The target is the Fe2+/Zn2+ uptake regulation protein from Flavobacteriales: MNAEALLKSHGLRKTAGRLAVLALFSKEGKALSHSELQDGVTENVDRVTLYRILESFEQKGILHKVPDDQVSVKYALCDHEHEVGEAHSDNHAHFKCRVCGDTVCLDDSEIPQIQVPKGYVVEGSLLLISGLCAKCA

The starting antibody Fv, with heavy (H:) and light (L:) chains each numbered sequentially: VH: QVQLVESGPGLVQPSQSLSITCTVSGFPLSKYEIHWVRQSPGKGLEWLGVILVLEITYYNAAFISRLSITKDNSKSQVFFKMNSLQPNDTAVYYCDRADVRYRYERYWGQGTLVTVSA VL: DVLMTQSPLSLPVSLGDQASISCRSSQTLLRSNGSNYLEWYLQKPGQSPKLLIYKGSNRAYGVPDRFSGSGSGTDFTLKISRVEAEDLGVYYCFQNILYPSTFGGGTKLEIK

The two are predicted to dock like this:
């Protein structure tokens, strides 16, 4: 699925700013913060517009938030090529490298089910694995 | 196991179009970006363009009016087309894959020589 | 477009010498994430280019530790601590911070 088709399938018009955000995620292959996106987007997209793009992409399921062990929020591109109909954001683990700080999706993994106490209602799970990525090992 | 192979016409007449196919194996084309680079005889490397995972393309400004890069993920093939060739377009043409997810490696094809007759 | 200027164009050496190759960009290659989007390649005669250094200073897989990259922003250096015969060829720097991506003009490392 190309970028234009991806946007259309989620009810979004093609704009230079939206394409530039998708291009940066495609190029970097990792989770990106708002500041990294602001710095790296090749189209001149003001800060407010970038926030709106990220919010709409998350709402539509194009991006998901990465589990937060830090103050800053990061986003990652959802994998739509293999999982038609998954509307979620965080059904898989993420890996953070302690050396380079990159966070990537572990697309082929699922978060393990954990038994919770009686009467508790689970509304979500987050799993972040830390270590050394192949680039830093 | 990762392999890229360029297949091109060898000889092209002036003003004609060049079509090169990069056939890839050992990885899913849908998850990687492919760059195109050429090298004129006795000269340096020249970046021509890229097709990203979502089929977003960027081209060298000198080539943008006559260059088109497309792909077919199901066939594991990337298609390079350049119009209006001239003798100074004689070069070895390469496709290459960047890998940023697991290990920073670049995998290059062997290149294909394209000669534009004078 | 980002202009990449290499010096020298030709670098004659004796085996065992240290070699140093300079690359200068017309714009900063440093992003706010602290990464320099600068790569070094070696092309041996009759072969495709091979990645040596990425992000300015990180050795690619299988690259000997006699190769080192340094520098930041607009000025970068590739050093070879002891040149071996297998190191001969043409070295290129390459920026991938902005499209179009660009190569330097190349530095031929050759025997005196």
């Amino acid at each position: 699925m190309n970028a234009e088709a991806l946007l259309k399938s989620h009810g979004l018009r093609k704009t230079a700013g939206r394409l530039a955000v998708l291009a940066l995620f495609s190029k970097e292959g990792k989770a990106l913060s708002h500041s990294e996106l602001q710095d790296g987007v090749t189209e001149n997209v003001d800060r407010v517009t970038l926030y709106r793009i990220l919010e709409s992409f998350e709402q539509k399921g194009i991006l998901h938030k990465v589990p937060d062990d830090q103050v800053s929020v990061k986003y990652a591109l959802c994998d739509h090529e293999h999982e038609v109909g998954e509307a979620h954001s965080d059904n898989h683990a993420h890996f953070k490298c302690r050396v380079c700080g990159d966070t990537v999706c572990l697309d082929d993994s699922e978060i393990p089910q954990i038994q919770v106490p009686k009467g508790y209602v689970v509304e979500g799970s987050l799993l972040l694995i830390s270590g050394l990525c192949a680039k830093c090992a | 196991q990762v392999q890229l192979v360029e297949s091109g016409p060898g000889l092209v007449q002036p003003s004609q179009s060049l079509s090169i196919t990069c056939t890839v194996s050992g990885f899913p084309l849908s998850k990687y970006e492919i760059h195109w680079v050429r090298q004129s005889p006795g000269k340096g490397l020249e970046w021509l363009g890229v097709i990203l995972v979502l089929e977003i393309t960027y081209y060298n400004a000198a080539f943008i009016s006559r260059l088109s890069i497309t792909k077919d993920n199901s066939k594991s093939q990337v298609f390079f087309k350049m119009n209006s060739l001239q003798p100074n377009d004689t070069a070895v043409y390469y496709c290459d894959r960047a890998d940023v997810r697991y290990r920073y490696e670049r995998y290059w094809g062997q290149g294909t020589l394209v000669t534009v007759s004078a | 477009d980002v202009l990449m200027t290499q010096s020298p164009l030709s670098l004659p050496v004796s085996l065992g010498d240290q070699a140093s190759i300079s690359c200068r960009s017309s714009q900063t290659l440093l992003r706010s994430n602290g990464s320099n989007y600068l790569e070094w390649y070696l092309q041996k005669p009759g072969q495709s280019p091979k990645l040596l250094i990425y992000k300015g200073s990180n050795r690619a897989y299988g690259v000997p530790d006699r190769f080192s990259g340094s520098g930041s922003g607009t000025d970068f250096t590739l050093k070879i601590s002891r040149v071996e015969a297998e190191d001969l060829g043409v070295y290129y720097c390459f920026q991938n911070i902005l499209y179009p991506s660009t190569f330097g003009g190349g530095t031929k490392l050759e025997i005196k």

All structures and binding effects here are computed estimates that only experiments could confirm.

L:Y37N replaces a CDR-L1 tyrosine that hydrogen-bonds to and packs against target Glu28. Is predicted binding stronger or weaker? Much weaker, so the starting design remains the baseline. No reliable pose emerges. Asparagine can hydrogen-bond, but probably lacks the ring's reach and packing surface.

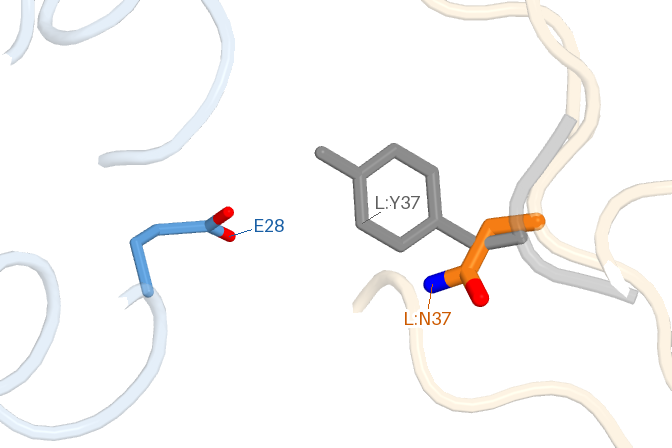
L:Y37N beside target Glu28, with the old side chain gray, the new one orange and target residues blue. Dashes in these pictures mark polar contacts in a single prediction; a bond that most other predictions lack is treated as absent in the text.

In H:L52H + L:R31D, the CDR-H2 leucine rests on target Ala23 and Ser26, while the CDR-L1 arginine lies against target Asp39 and hydrogen-bonds to its backbone. Is this variant a stronger predicted binder than the baseline? No, far weaker, with no dependable pose. Aspartate may repel target Asp39 and histidine may fit poorly, but their effects cannot be separated.

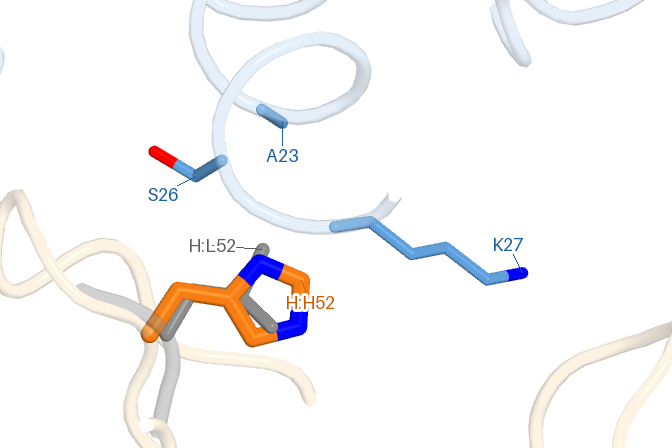
H:L52H with target Ala23, Ser26 and Lys27.

H:I56L changes a CDR-H2 isoleucine nestled against target Ala3, Leu22 and Ala23. Is the variant predicted to bind more strongly? No, it appears comparable, and the baseline stays. Leucine keeps those partners and adds target Leu19, while L:Tyr54 meets target Lys135. This hydrophobic helical patch seems to accept either isomer.

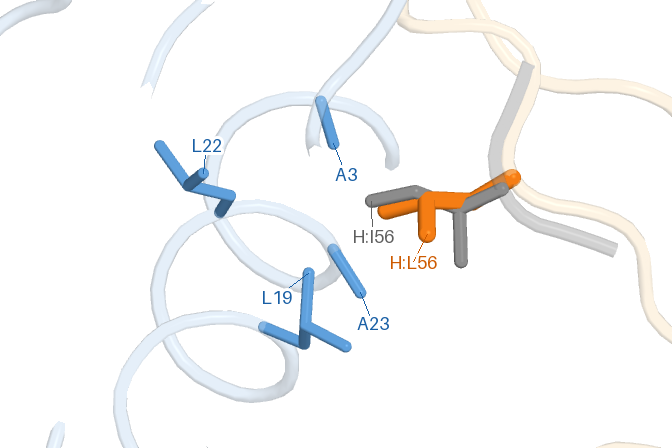
H:I56L with target Ala3, Leu19, Leu22 and Ala23.

H:A98L + H:V100T alters CDR-H3, where the alanine has no lasting target contact and the valine only grazes target Lys27, Glu28, Gly29 and Lys135. Does this step leave the target more firmly bound in the model? Yes, far more firmly, and it becomes the baseline. H:Thr100 hydrogen-bonds to the backbone of target Glu28 and, through its own backbone, to target Lys135. H:Leu98 makes no steady contact. Threonine's hydroxyl may anchor the loop and leucine may shape it, but neither is tested alone.

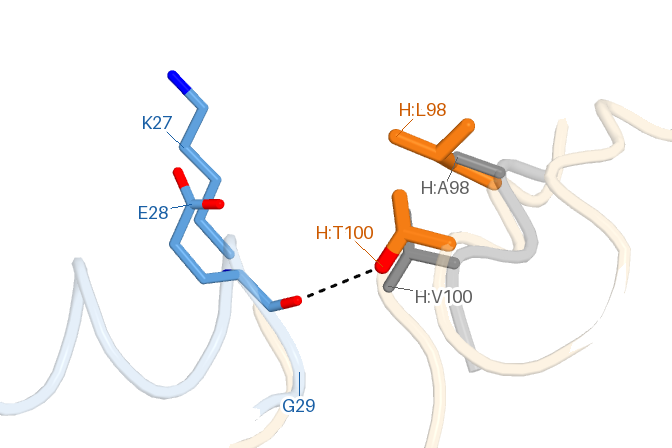
H:V100T and H:A98L with target Lys27, Glu28 and Gly29.

L:R31N shortens the arginine that packs against target Asp39 and bonds to its backbone. Is the target expected to be bound less tightly? Yes, less tightly, so the baseline stands. Asparagine makes no sustained contact, L:Ser32 loses its backbone bond to target Asp39, and H:Leu52 leaves target Ala23. New contacts from H:Tyr102 and L:Tyr54 apparently do not compensate. Arginine's length and charge likely suit this acidic site.

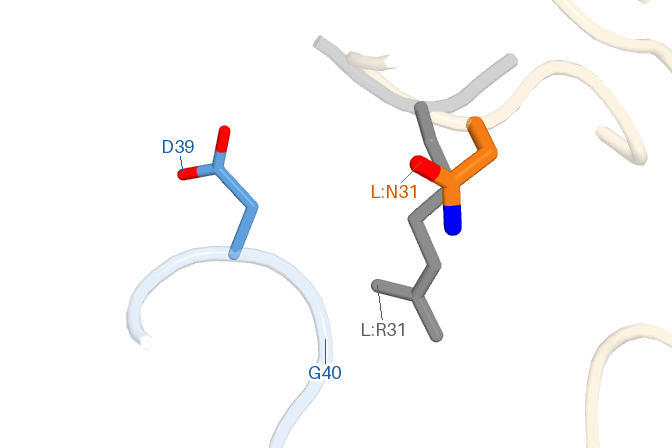
L:R31N with target Asp39 and Gly40.

H:Y58W + L:Y37D replaces the CDR-H2 tyrosine resting on target Ala23 and the tyrosine bonded to target Glu28. Does it sacrifice predicted binding strength? Yes, a great deal, and no trustworthy pose is found. Aspartate removes the ring and could repel target Glu28. That alone might explain the loss, so tryptophan's effect remains unknown.

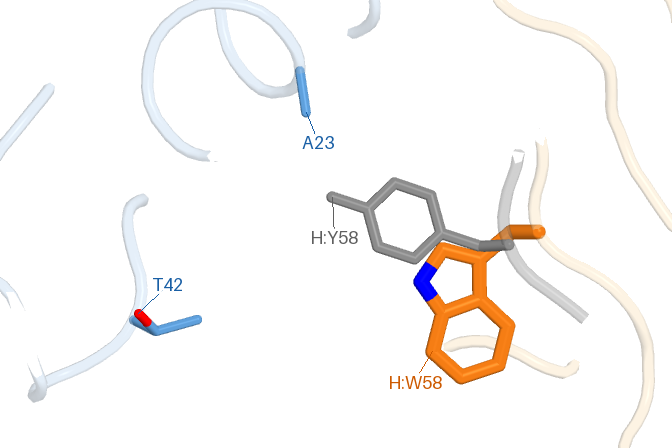
H:Y58W with target Ala23 and Thr42.

In L:S32G + L:N96G, the CDR-L1 serine touches target Asp39 and bonds to it through side chain and backbone, while the CDR-L3 asparagine's backbone bonds to target Lys27. Is computed binding stronger or weaker? Far weaker. L:Gly32 disengages and L:Gly96 only brushes target Lys27. L:Arg31 and L:Tyr37 also lose their hydrogen bonds, although H:Val53 and L:Tyr99 gain contacts. The glycines may loosen both loops.

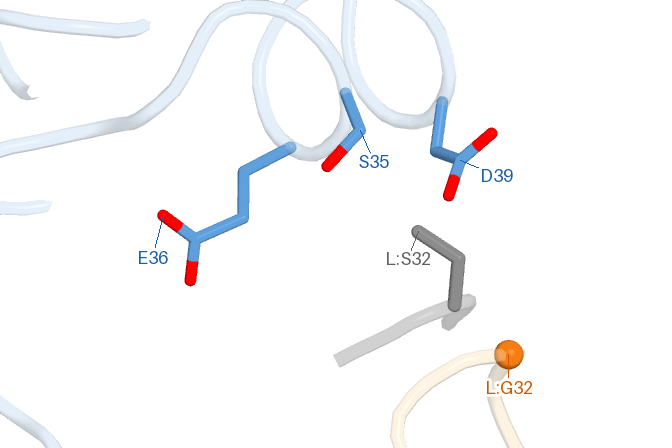
L:S32G with target Ser35, Glu36 and Asp39.

H:L54G + H:E55M changes neighbors in CDR-H2. The leucine packs against target Ala3, Leu6, Leu22 and His80 and shares a backbone hydrogen bond with that alanine, while the glutamate touches target Asn2. Is this a stronger modelled binder than the baseline? No, much weaker, and its pose is uncertain. Glycine plausibly leaves a hydrophobic hollow empty, though methionine may contribute too.

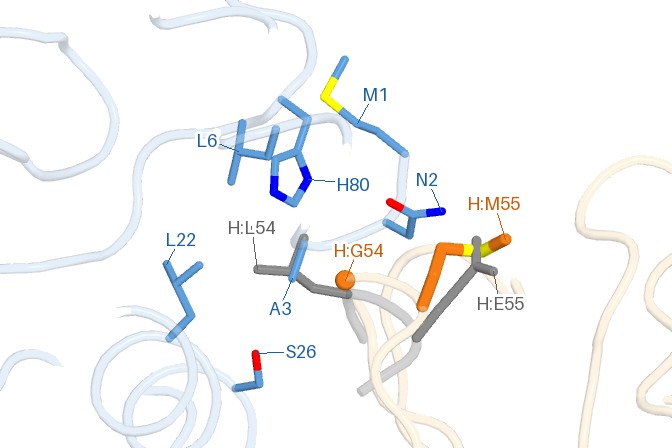
H:L54G + H:E55M laid onto the baseline's pose, with target Met1, Asn2, Ala3, Leu6, Leu22, Ser26 and His80.

H:L52Y + H:R101Y replaces the leucine on target Ala23 and Ser26, along with a CDR-H3 arginine that touches target Gly29 and forms a salt bridge with target Asp107. Is the variant predicted to bind more strongly? No, it appears to bind far more weakly, without a reliable pose. Crowding at H:52, the loss of charge at H:101, or both could be responsible.

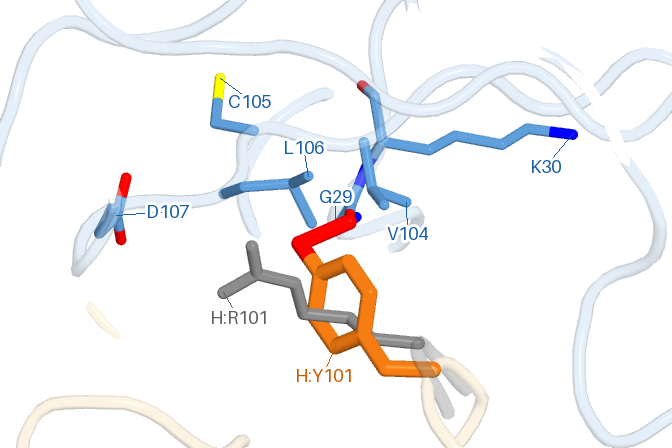
H:R101Y with target Gly29, Lys30, Val104, Cys105, Leu106 and Asp107.

L:Y37K puts a positive charge in place of the tyrosine that packs against and bonds to target Glu28. Does the model have the target bound more firmly? No, far less firmly. Lysine does form a salt bridge with target Glu28, but L:Arg31 stops packing against target Asp39. A flexible charged chain seems a poor replacement for a rigid ring that may also brace its loop.

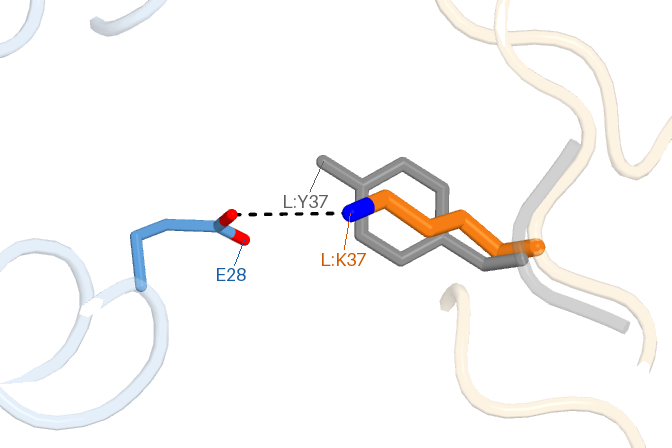
L:Y37K with target Glu28.

L:Y37A trims that same tyrosine beside target Glu28 to a methyl group. Will the target be bound less tightly, by prediction? Yes, much less tightly. Alanine makes no lasting contact, L:Arg31 loses its hydrogen bond, and H:Leu52 and H:Tyr58 leave target Ala23, while H:Tyr102 and H:Arg103 find new partners. Such widespread shifts suggest that the tyrosine helps seat the whole antibody.

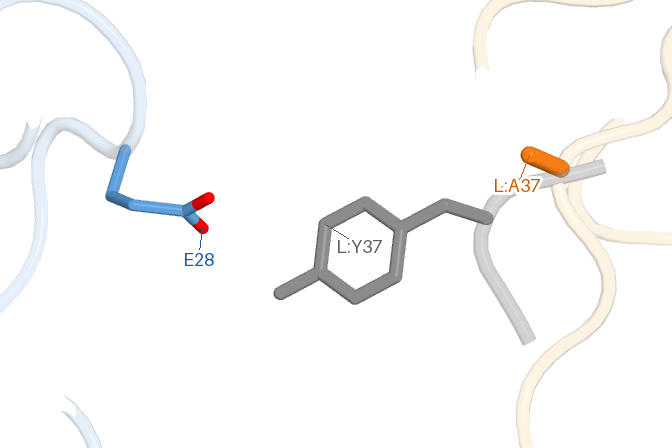
L:Y37A with target Glu28.

L:R31Q offers a fairly long, neutral side chain where arginine packs against target Asp39 and bonds to its backbone. Does it cost predicted binding strength? Yes, strength falls. Glutamine only skims target Asp39 and Gly40. As with asparagine, an amide seems unable to match arginine's reach and charge.

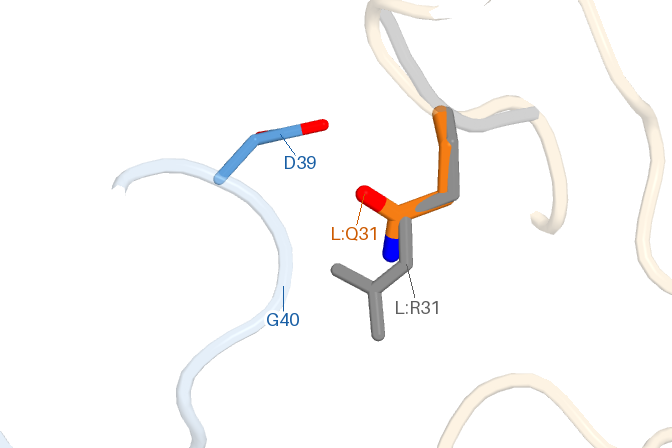
L:R31Q with target Asp39 and Gly40.

L:Y54L + L:N96P replaces a framework tyrosine lying against target Lys135 and the asparagine whose backbone bonds to target Lys27. Is expected binding stronger or weaker? Much weaker. Leucine loses contact and proline hardly reaches target Lys27. H:Thr100 loses its bond to target Lys135 and L:Arg31 its bond to target Asp39, while H:Leu52 shifts and H:Arg103 gains a contact. Proline may distort CDR-L3, but the missing ring could matter as much.

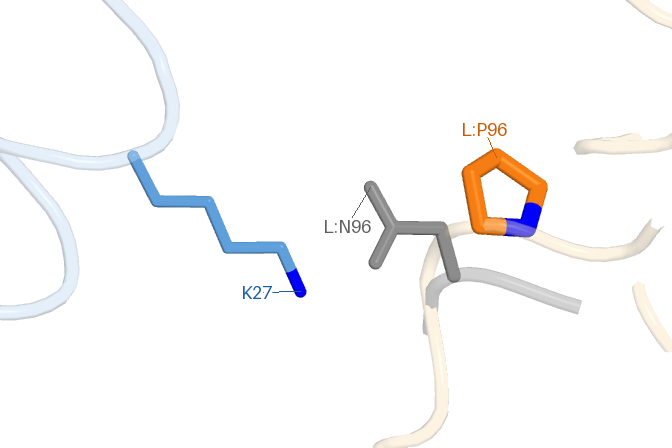
L:N96P with target Lys27.

H:E33D shortens a CDR-H1 glutamate that only brushes target Ser26 and Lys27. Is this a stronger predicted binder than the baseline? Yes, stronger, and it becomes the new baseline. Aspartate packs against and hydrogen-bonds to target Ser26, probably because the shorter chain positions its carboxylate better. H:Ile56 trades target Leu22 for Leu19, and L:Ile97 gives up a backbone bond to target Lys27.

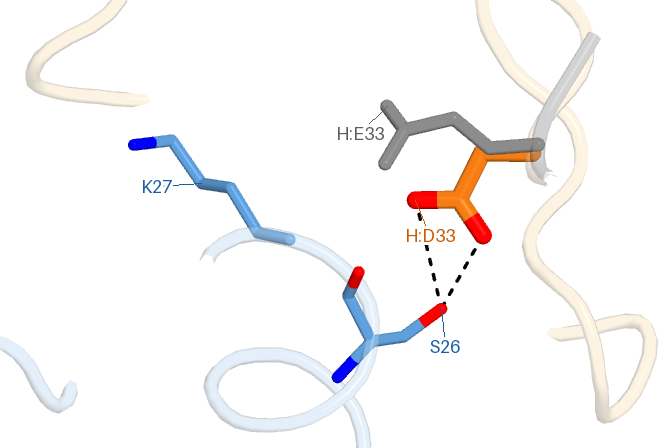
H:E33D with target Ser26 and Lys27.

The best design carries H:E33D + H:A98L + H:V100T and is predicted to bind far more strongly than the starting one: VH: QVQLVESGPGLVQPSQSLSITCTVSGFPLSKYDIHWVRQSPGKGLEWLGVILVLEITYYNAAFISRLSITKDNSKSQVFFKMNSLQPNDTAVYYCDRLDTRYRYERYWGQGTLVTVSA VL: DVLMTQSPLSLPVSLGDQASISCRSSQTLLRSNGSNYLEWYLQKPGQSPKLLIYKGSNRAYGVPDRFSGSGSGTDFTLKISRVEAEDLGVYYCFQNILYPSTFGGGTKLEIK

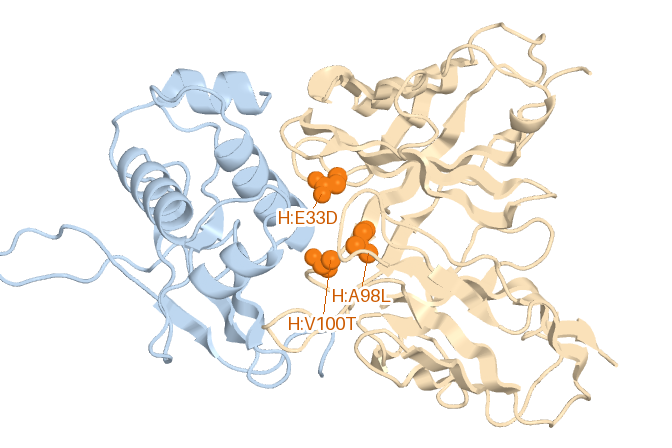
The final complex, with the target pale blue, the binder pale orange and the substituted side chains as orange spheres.

The predictions favor tyrosine at L:37 against target Glu28, arginine at L:31 against target Asp39, and the short aspartate at H:33 against target Ser26. They also favor H:Leu98 and H:Thr100 as a pair, with threonine bonding to target Glu28 and Lys135. The target's hydrophobic patch around Ala3, Leu6, Leu22 and Ala23 appears to suit aliphatic side chains: leucine at H:52 and H:54, and isoleucine or leucine at H:56. H:Arg101, which finally contacts target Val104 and Cys105, looks worth keeping, as do L:Ser32, L:Tyr54 and L:Asn96, though these and the leucines at H:52 and H:54 are changed only in pairs.

The models argue against small or charged residues at L:37, even one that forms a salt bridge, and against amides at L:31. More tentatively, they disfavor rings at H:52, and glycine or proline at the loop positions tried.